The target is a DUF2116 family Zn-ribbon domain-containing protein from Bacteroidota, possibly a single domain of it.

Target sequence: MQTLVEKRCRECNKKLIGRADKKFCSDQCRTSFNNKLNSDENNYVRNVNNILRRNRRILKELNKTGKSKVSRERLNEKGFDFLYHTSSYKTKEGSLYYYCYEQGYLPVENNYYLLVVRKEYP

Starting minibinder: SSPAVRRAVRLVRSLKSKKARARLIRFYAKRFLKNGEYDDAMDFLNPLLFSEDPDENDPTNEQLIKEGVFDLYLEAREKRRAQQ

This is the structural model for those sequences.
Amino acid sequence: MQTLVEKRCRECNKKLIGRADKKFCSDQCRTSFNNKLNSDENNYVRNVNNILRRNRRILKELNKTGKSKVSRERLNEKGFDFLYHTSSYKTKEGSLYYYCYEQGYLPVENNYYLLVVRKEYP
Amino acid sequence: SSPAVRRAVRLVRSLKSKKARARLIRFYAKRFLKNGEYDDAMDFLNPLLFSEDPDENDPTNEQLIKEGVFDLYLEAREKRRAQQ
Repeated sequence: MQTLVEKRCRECNKKLIGRADKKFCSDQCRTSFNNKLNSDENNYVRNVNNILRRNRRILKELNKTGKSKVSRERLNEKGFDFLYHTSSYKTKEGSLYYYCYEQGYLPVENNYYLLVVRKEYP
Repeated sequence: SSPAVRRAVRLVRSLKSKKARARLIRFYAKRFLKNGEYDDAMDFLNPLLFSEDPDENDPTNEQLIKEGVFDLYLEAREKRRAQQ
């Protein structure tokens, strides 16, 4: 025997009366629910963009001359987030560069990175 | 690593001047590259540029840049990979 599930408005949680496919008690609740959903998605995009901007700033601070070595530990201490980059580039010879905008980092030996800068803008 | 690489690393590490080390690193890196000895170049550069045991006399990034050492490193790295 299947337990009957009481239908409730997805926004205000009031009991729903009407058709079985009804999801909201009013247009106001439908609009509010959808606005919250859109706002959450925009916040997610904003948060990722902020991480990328912070990563770029860390790389720029550590690489004022255009080429520098840095340890992975130093990047971690500065709060660098290795999960986020804007692009990557693999050379013909197999070297894989990661970029946060124009600020690049190439994994090298012993958990070091070689920091580079490209002239290309998206 | 080859005996020539081990001797070169030892000579660089015997210097007490950051500037002198950077210049000697440039000298040996250029010689290995000129001779087509890309494995030796990388075996020489990696422990001197990316050491797990920092030395008070290790060159700064600015001194390595002045001597073009990072450019030599990237050249050696790419040429070794091209042989694979």

Every structure and binding outcome here is a computer prediction, and none was measured.

The first variant was N61D+E78D+A82M, and the predicted outcome was a large loss of affinity. In the starting binder, Asn61 on helix 4 rested against the target's Ser68 and hydrogen-bonded to the backbone of its Lys69. On helix 5, Glu78 sat near the like-charged target Glu93, which Ala82 only grazed. The variant could not be placed reliably on the target, leaving the three mutations' roles unresolved.

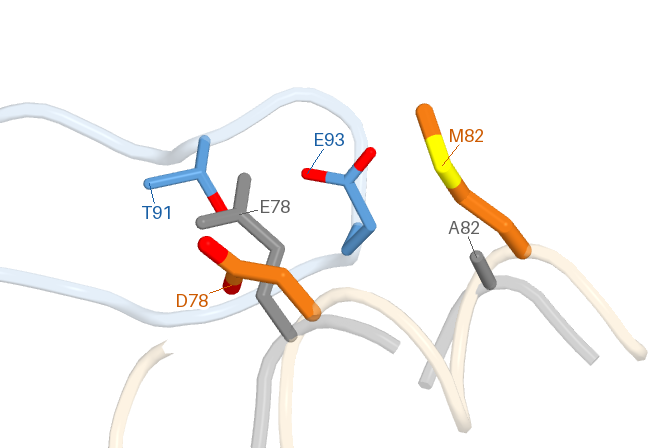
E78D and A82M overlaid on the earlier pose near target Thr91 and Glu93, with old side chains gray, new ones orange and target residues blue. In every panel, a dashed line is a polar contact in that particular model; the text goes by what most predictions agree on, which may be fewer bonds.

The L49F+N61A+D71E variant, modelled with the target, seemed a far weaker binder and had no convincing pose. Binder Leu49 had made a backbone hydrogen bond to target Lys69, and binder Asp71 a salt bridge to target Lys67. Alanine cannot replace Asn61's side-chain hydrogen bond, and glutamate moves Asp71's charge outward, but any of the changes could have been responsible.

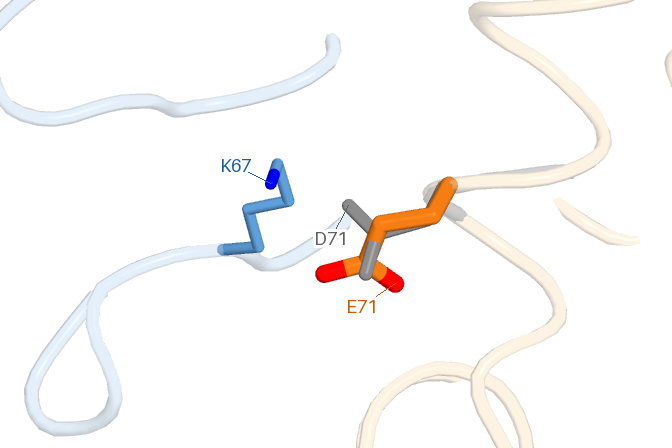
D71E overlaid on the earlier pose, beside target Lys67.

After E52D+R77H+R81F, the binder was predicted to fall well below the incumbent, still the starting design. In a binder loop, the shorter Asp52 hardly reached target Asn110, where Glu52 had rested. On helix 5, His77 kept the arginine's contacts with target Ser95 and Leu106 but lost its hydrogen bond to the Pro107 backbone. Phe81 still lay against target Glu93 but could not hydrogen-bond to Ser95. Removing two positive charges near a glutamate may have contributed.

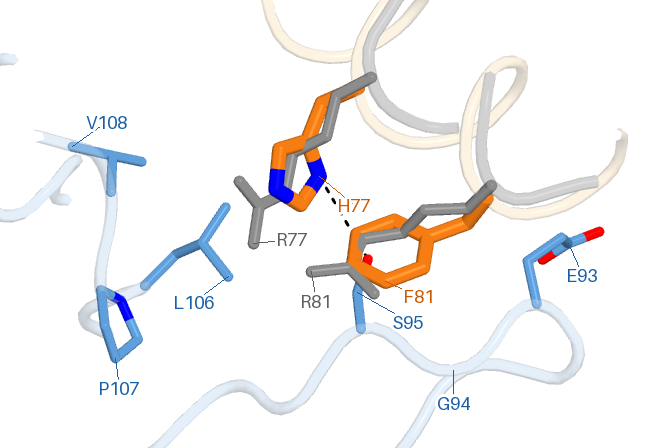
R77H and R81F with target Glu93, Ser95, Leu106 and Pro107.

For E78D alone, the prediction was a loss of affinity. Asp78 packed against target Glu93, still facing a like charge, and gained a hydrogen bond to target Ser95. Meanwhile, binder Arg77 lost its hold on Ser95 and Leu106, and binder Asn61 slipped off Ser68. The shorter acid seems to have made its new contacts at its neighbour's expense.

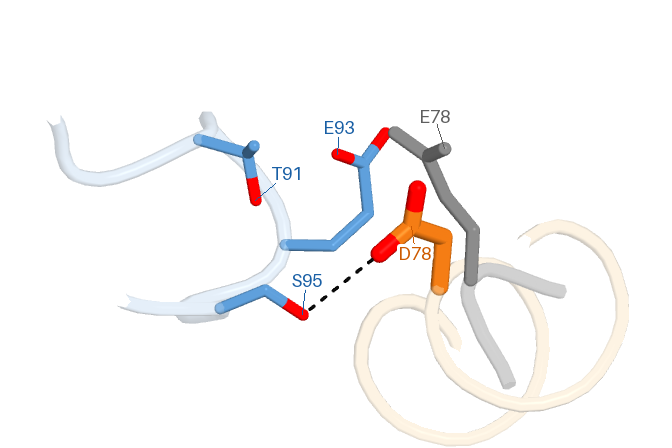
E78D with target Thr91, Glu93 and Ser95.

Modelling made N61Q+L64V+R77K look like a much weaker binder, with no dependable pose. Glutamine lengthened the side chain that had reached the target's Lys69 backbone, while valine replaced a helix 4 leucine that only brushed Lys69. Lysine kept Arg77's charge but gave up its broad hydrogen-bonding head. Their individual effects could not be separated.

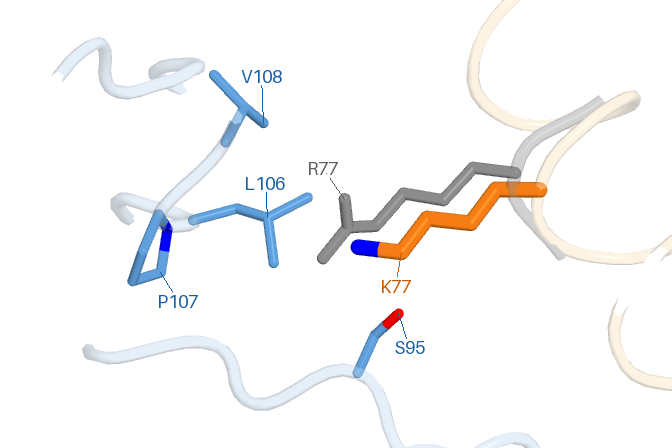
R77K overlaid on the earlier pose, with target Ser95, Leu106 and Pro107.

With F50W+N61D+E78Q, computed affinity dropped far below the incumbent's, and no trustworthy complex emerged. Binder Phe50 had nestled from its loop among target Lys69, Val108, Glu109 and Tyr112, with a backbone hydrogen bond to Asn110. Tryptophan may be too bulky there, although the variant also neutralised Glu78 and removed Asn61's side-chain hydrogen-bond donor. Every Asn61 replacement had now fared badly, always alongside other mutations.

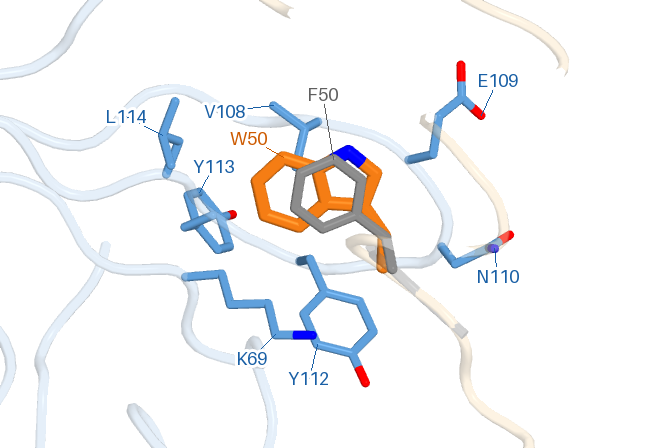
F50W overlaid on the earlier pose, among target Lys69, Val108, Glu109 and Tyr112.

For P47A+Q63D+L74I, the predicted outcome was a gain of affinity, and all three mutations were carried forward in a new incumbent. Binder positions 47 and 63, on helices 3 and 4, had no consistent target contact before or after. On helix 5, Ile74 packed against target Lys67 and Leu114 just as leucine had, while binder Ile65 gained contact with Lys67. Isoleucine branches closer to the backbone and may fit this patch better, but this variant alone could not assign the credit.

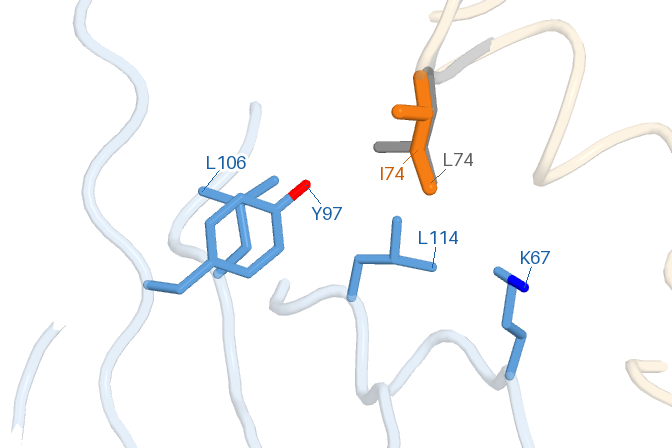
L74I with target Lys67, Tyr97, Leu106 and Leu114.

The F50Y+R77W+E78R variant appeared far weaker in the model and docked differently. Tyr50 lay along target Lys67, Ser68 and Lys69, away from the phenylalanine's site. Trp77 traded target Ser95 and Leu106 for Val108 and Tyr112. In the new incumbent, binder Glu78 had hydrogen-bonded to target Thr91 and Ser95, whereas Arg78 merely skimmed Glu109. Together, the larger side chains apparently no longer suited the original arrangement.

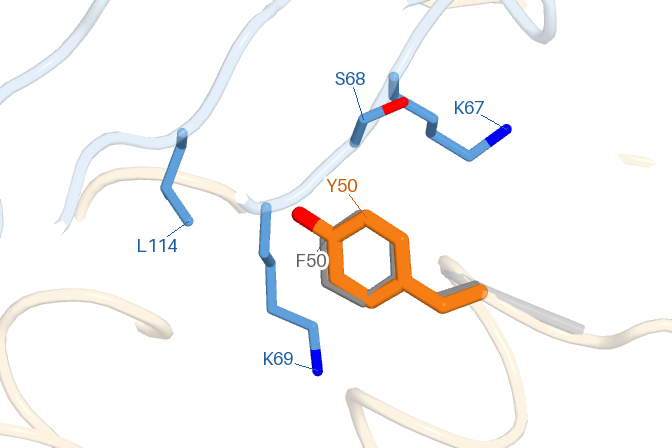
F50Y with target Lys67, Ser68, Lys69 and Leu114, the old binder overlaid on the new pose.

After N46R, the binder was expected to lose much of its affinity. Asn46 on helix 3 had leaned on target Glu109, and arginine kept that contact and added a salt bridge. Binder Arg77 also regained its hydrogen bond to the target's Pro107 backbone, while binder Tyr73 lost contact with target Leu114. The contacts do not readily explain so large a drop, though an exposed salt bridge may be poor compensation for hydrophobic packing.

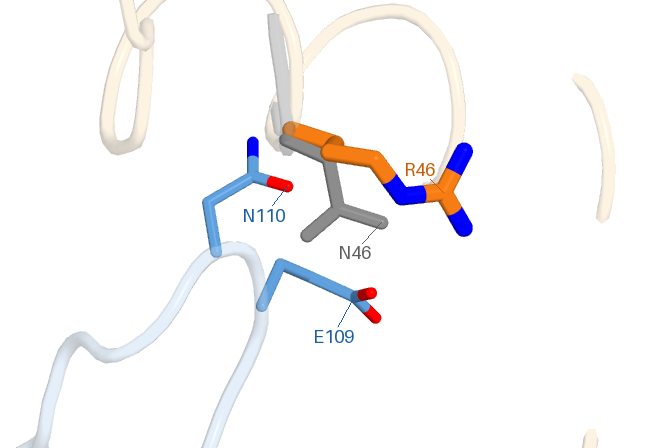
N46R with target Glu109 and Asn110.

For K66E, the prediction was a steep loss of affinity, with no credible pose. Binder Lys66, on helix 4, had made no lasting contact with the target, so the contacts offer no explanation. Reversing its charge might have disturbed the binder's own structure.

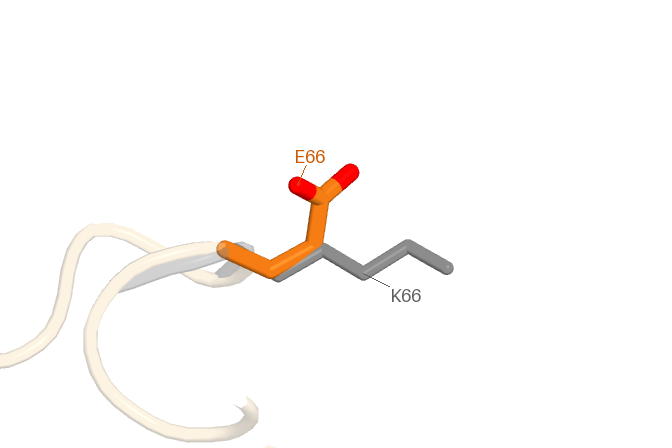
K66E overlaid on the earlier pose, with no target residue near enough to draw.

The L48R variant, as modelled, seemed no different as a binder, and the incumbent stayed. Leu48 on helix 3 had only a glancing contact with target Lys69, and so did arginine. The side chain probably contributes too little to the interface for the added charge to matter.

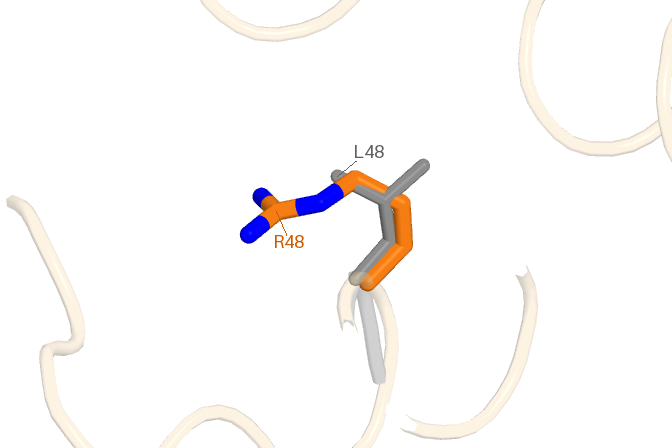
L48R, with no target residue near enough to draw.

After E52Q, predicted affinity was about level with the incumbent's, and the mutation was not kept. Binder Gln52 rested on target Asn110 as glutamate had. Against this neutral loop residue, the charge seemed dispensable. Reach may matter more, given how the shorter Asp52 had pulled away, though that variant carried other mutations.

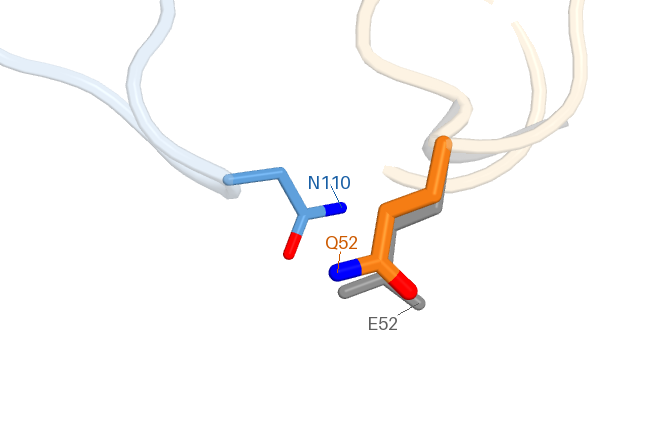
E52Q beside target Asn110.

For L49S, the computed result was a large loss of affinity and no reliable pose. Binder Leu49 had bonded to target Lys69 through its backbone, which serine could in principle also do. The leucine side chain may therefore help hold the end of helix 3 in shape, positioning that backbone and the neighbouring Phe50.

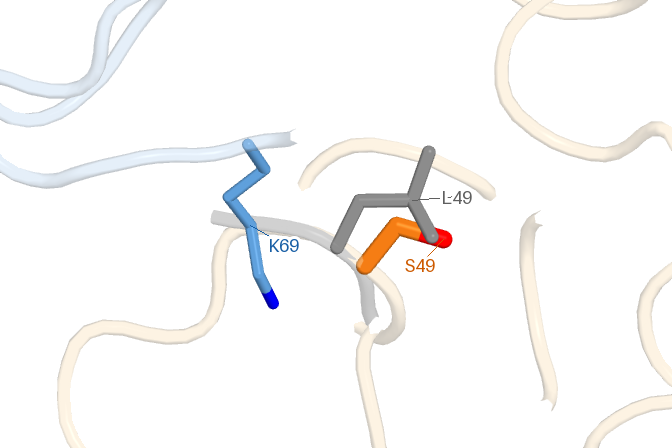
L49S beside target Lys69.

The I74L variant, which restored the original leucine, looked far weaker when modelled and could not be docked with confidence. This isolated one of the mutations carried forward: with Ala47 and Asp63 present, the binder depended on Ile74. Both isomers had touched target Lys67 and Leu114 in earlier models, so the preference presumably reflects finer details of shape. Leucine had been tolerated in the starting design, so context mattered too.

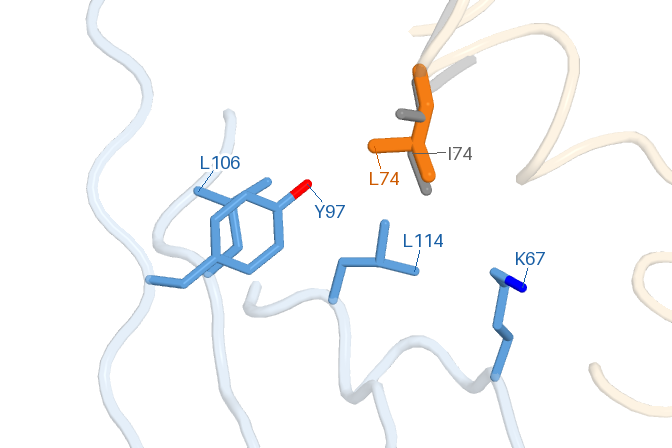
I74L overlaid on the earlier pose, with target Lys67, Tyr97, Leu106 and Leu114.

After L48V+L49D+E78S, the binder was predicted to fall far short of the incumbent, with no well-defined complex. Position 48 had already tolerated a change, which made the other mutations likelier suspects. Aspartate put a charge in place of Leu49's hydrophobic side chain, and serine was probably too short to reproduce Glu78's hydrogen bonds to target Thr91 and Ser95.

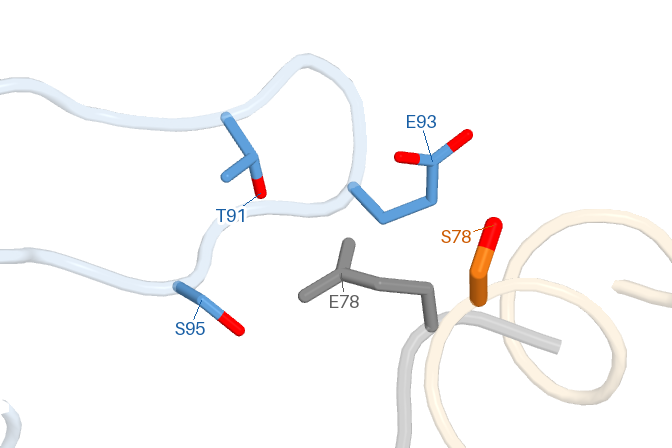
E78S overlaid on the earlier pose, with target Thr91, Glu93 and Ser95.

For R77K alone, the predicted outcome was a large loss of affinity. Lys77 still packed on target Leu106 but lost the hydrogen bond to Ser95. Along the same binder helix, Tyr73 came off target Leu114 and Glu78 off Thr91, although Arg81 picked up Gly94. Positive charge alone was apparently insufficient, and arginine's reach and flat guanidinium group may help seat the whole helix.

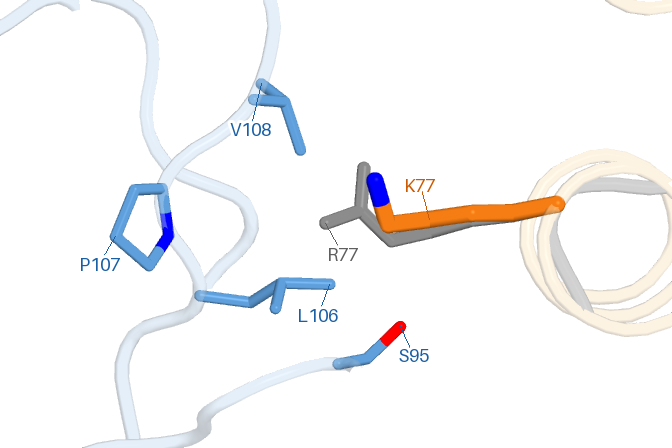
R77K with target Ser95, Leu106, Pro107 and Val108.

The I65E variant, modelled in complex with the target, seemed a stronger binder and became the incumbent. On helix 4, Glu65 kept the isoleucine's contacts with target Thr65 and Lys67, and binder Glu62 came to rest on Thr65 as well. An acid plausibly suits this polar, positively charged edge better than a hydrophobic side chain does, although no new salt bridge appeared.

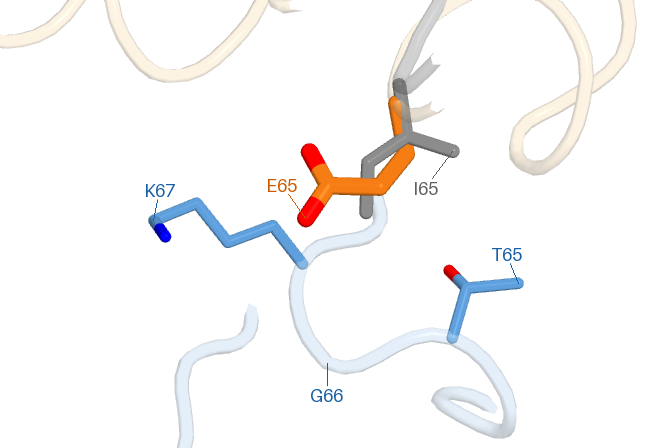
I65E with target Thr65, Gly66 and Lys67.

The best design overall thus carried P47A+Q63D+I65E+L74I. It had a confidently modelled interface and was predicted to bind far better than the starting design.

Final sequence: SSPAVRRAVRLVRSLKSKKARARLIRFYAKRFLKNGEYDDAMDFLNALLFSEDPDENDPTNEDLEKEGVFDLYIEAREKRRAQQ

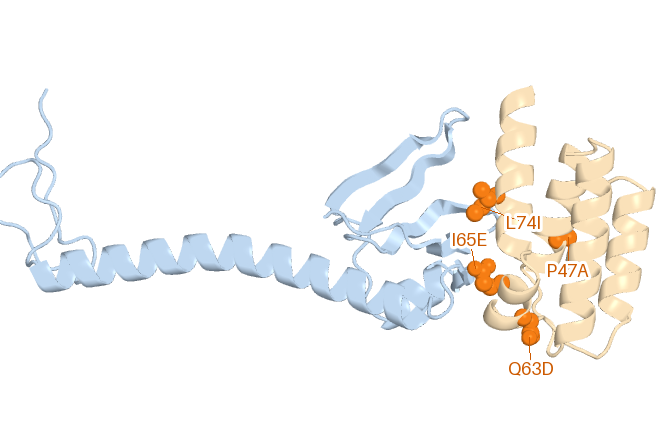
The final complex, with the target pale blue, the binder pale orange and the side chains that differ from the start as orange spheres.

Against this target, the predictions favor closely fitted hydrophobic side chains on the strands bearing Lys67, Lys69, Val108, Tyr112 and Leu114. In the binder, that means Phe50, Phe70, Tyr73 and Ile74. Isoleucine was clearly preferred to leucine at 74, Phe50 was changed only in combinations, and Phe70 and Tyr73 were never varied. Leucine is favored at 49, probably to support the backbone hydrogen bonds running from binder positions 49, 50 and 51 to target Lys69, Asn110 and Tyr112.

Around this core, the models favor polar side chains of the right length. Target Lys67 is met by a salt bridge from binder Asp71 and packing from Glu65, and the target's Lys69 backbone by binder Asn61. At target Thr91 and Ser95, binder Arg77 and Glu78 did better than their shorter relatives of the same charge, while binder Arg81 lies against target Glu93.

The predictions argue against shortening binder residues 77 or 78, putting a small polar residue at 49, placing arginine at 46 despite its salt bridge, or reversing the charge of Lys66 despite its lack of contacts. Arginine at 48 and glutamine at 52 were tolerated, with no predicted benefit.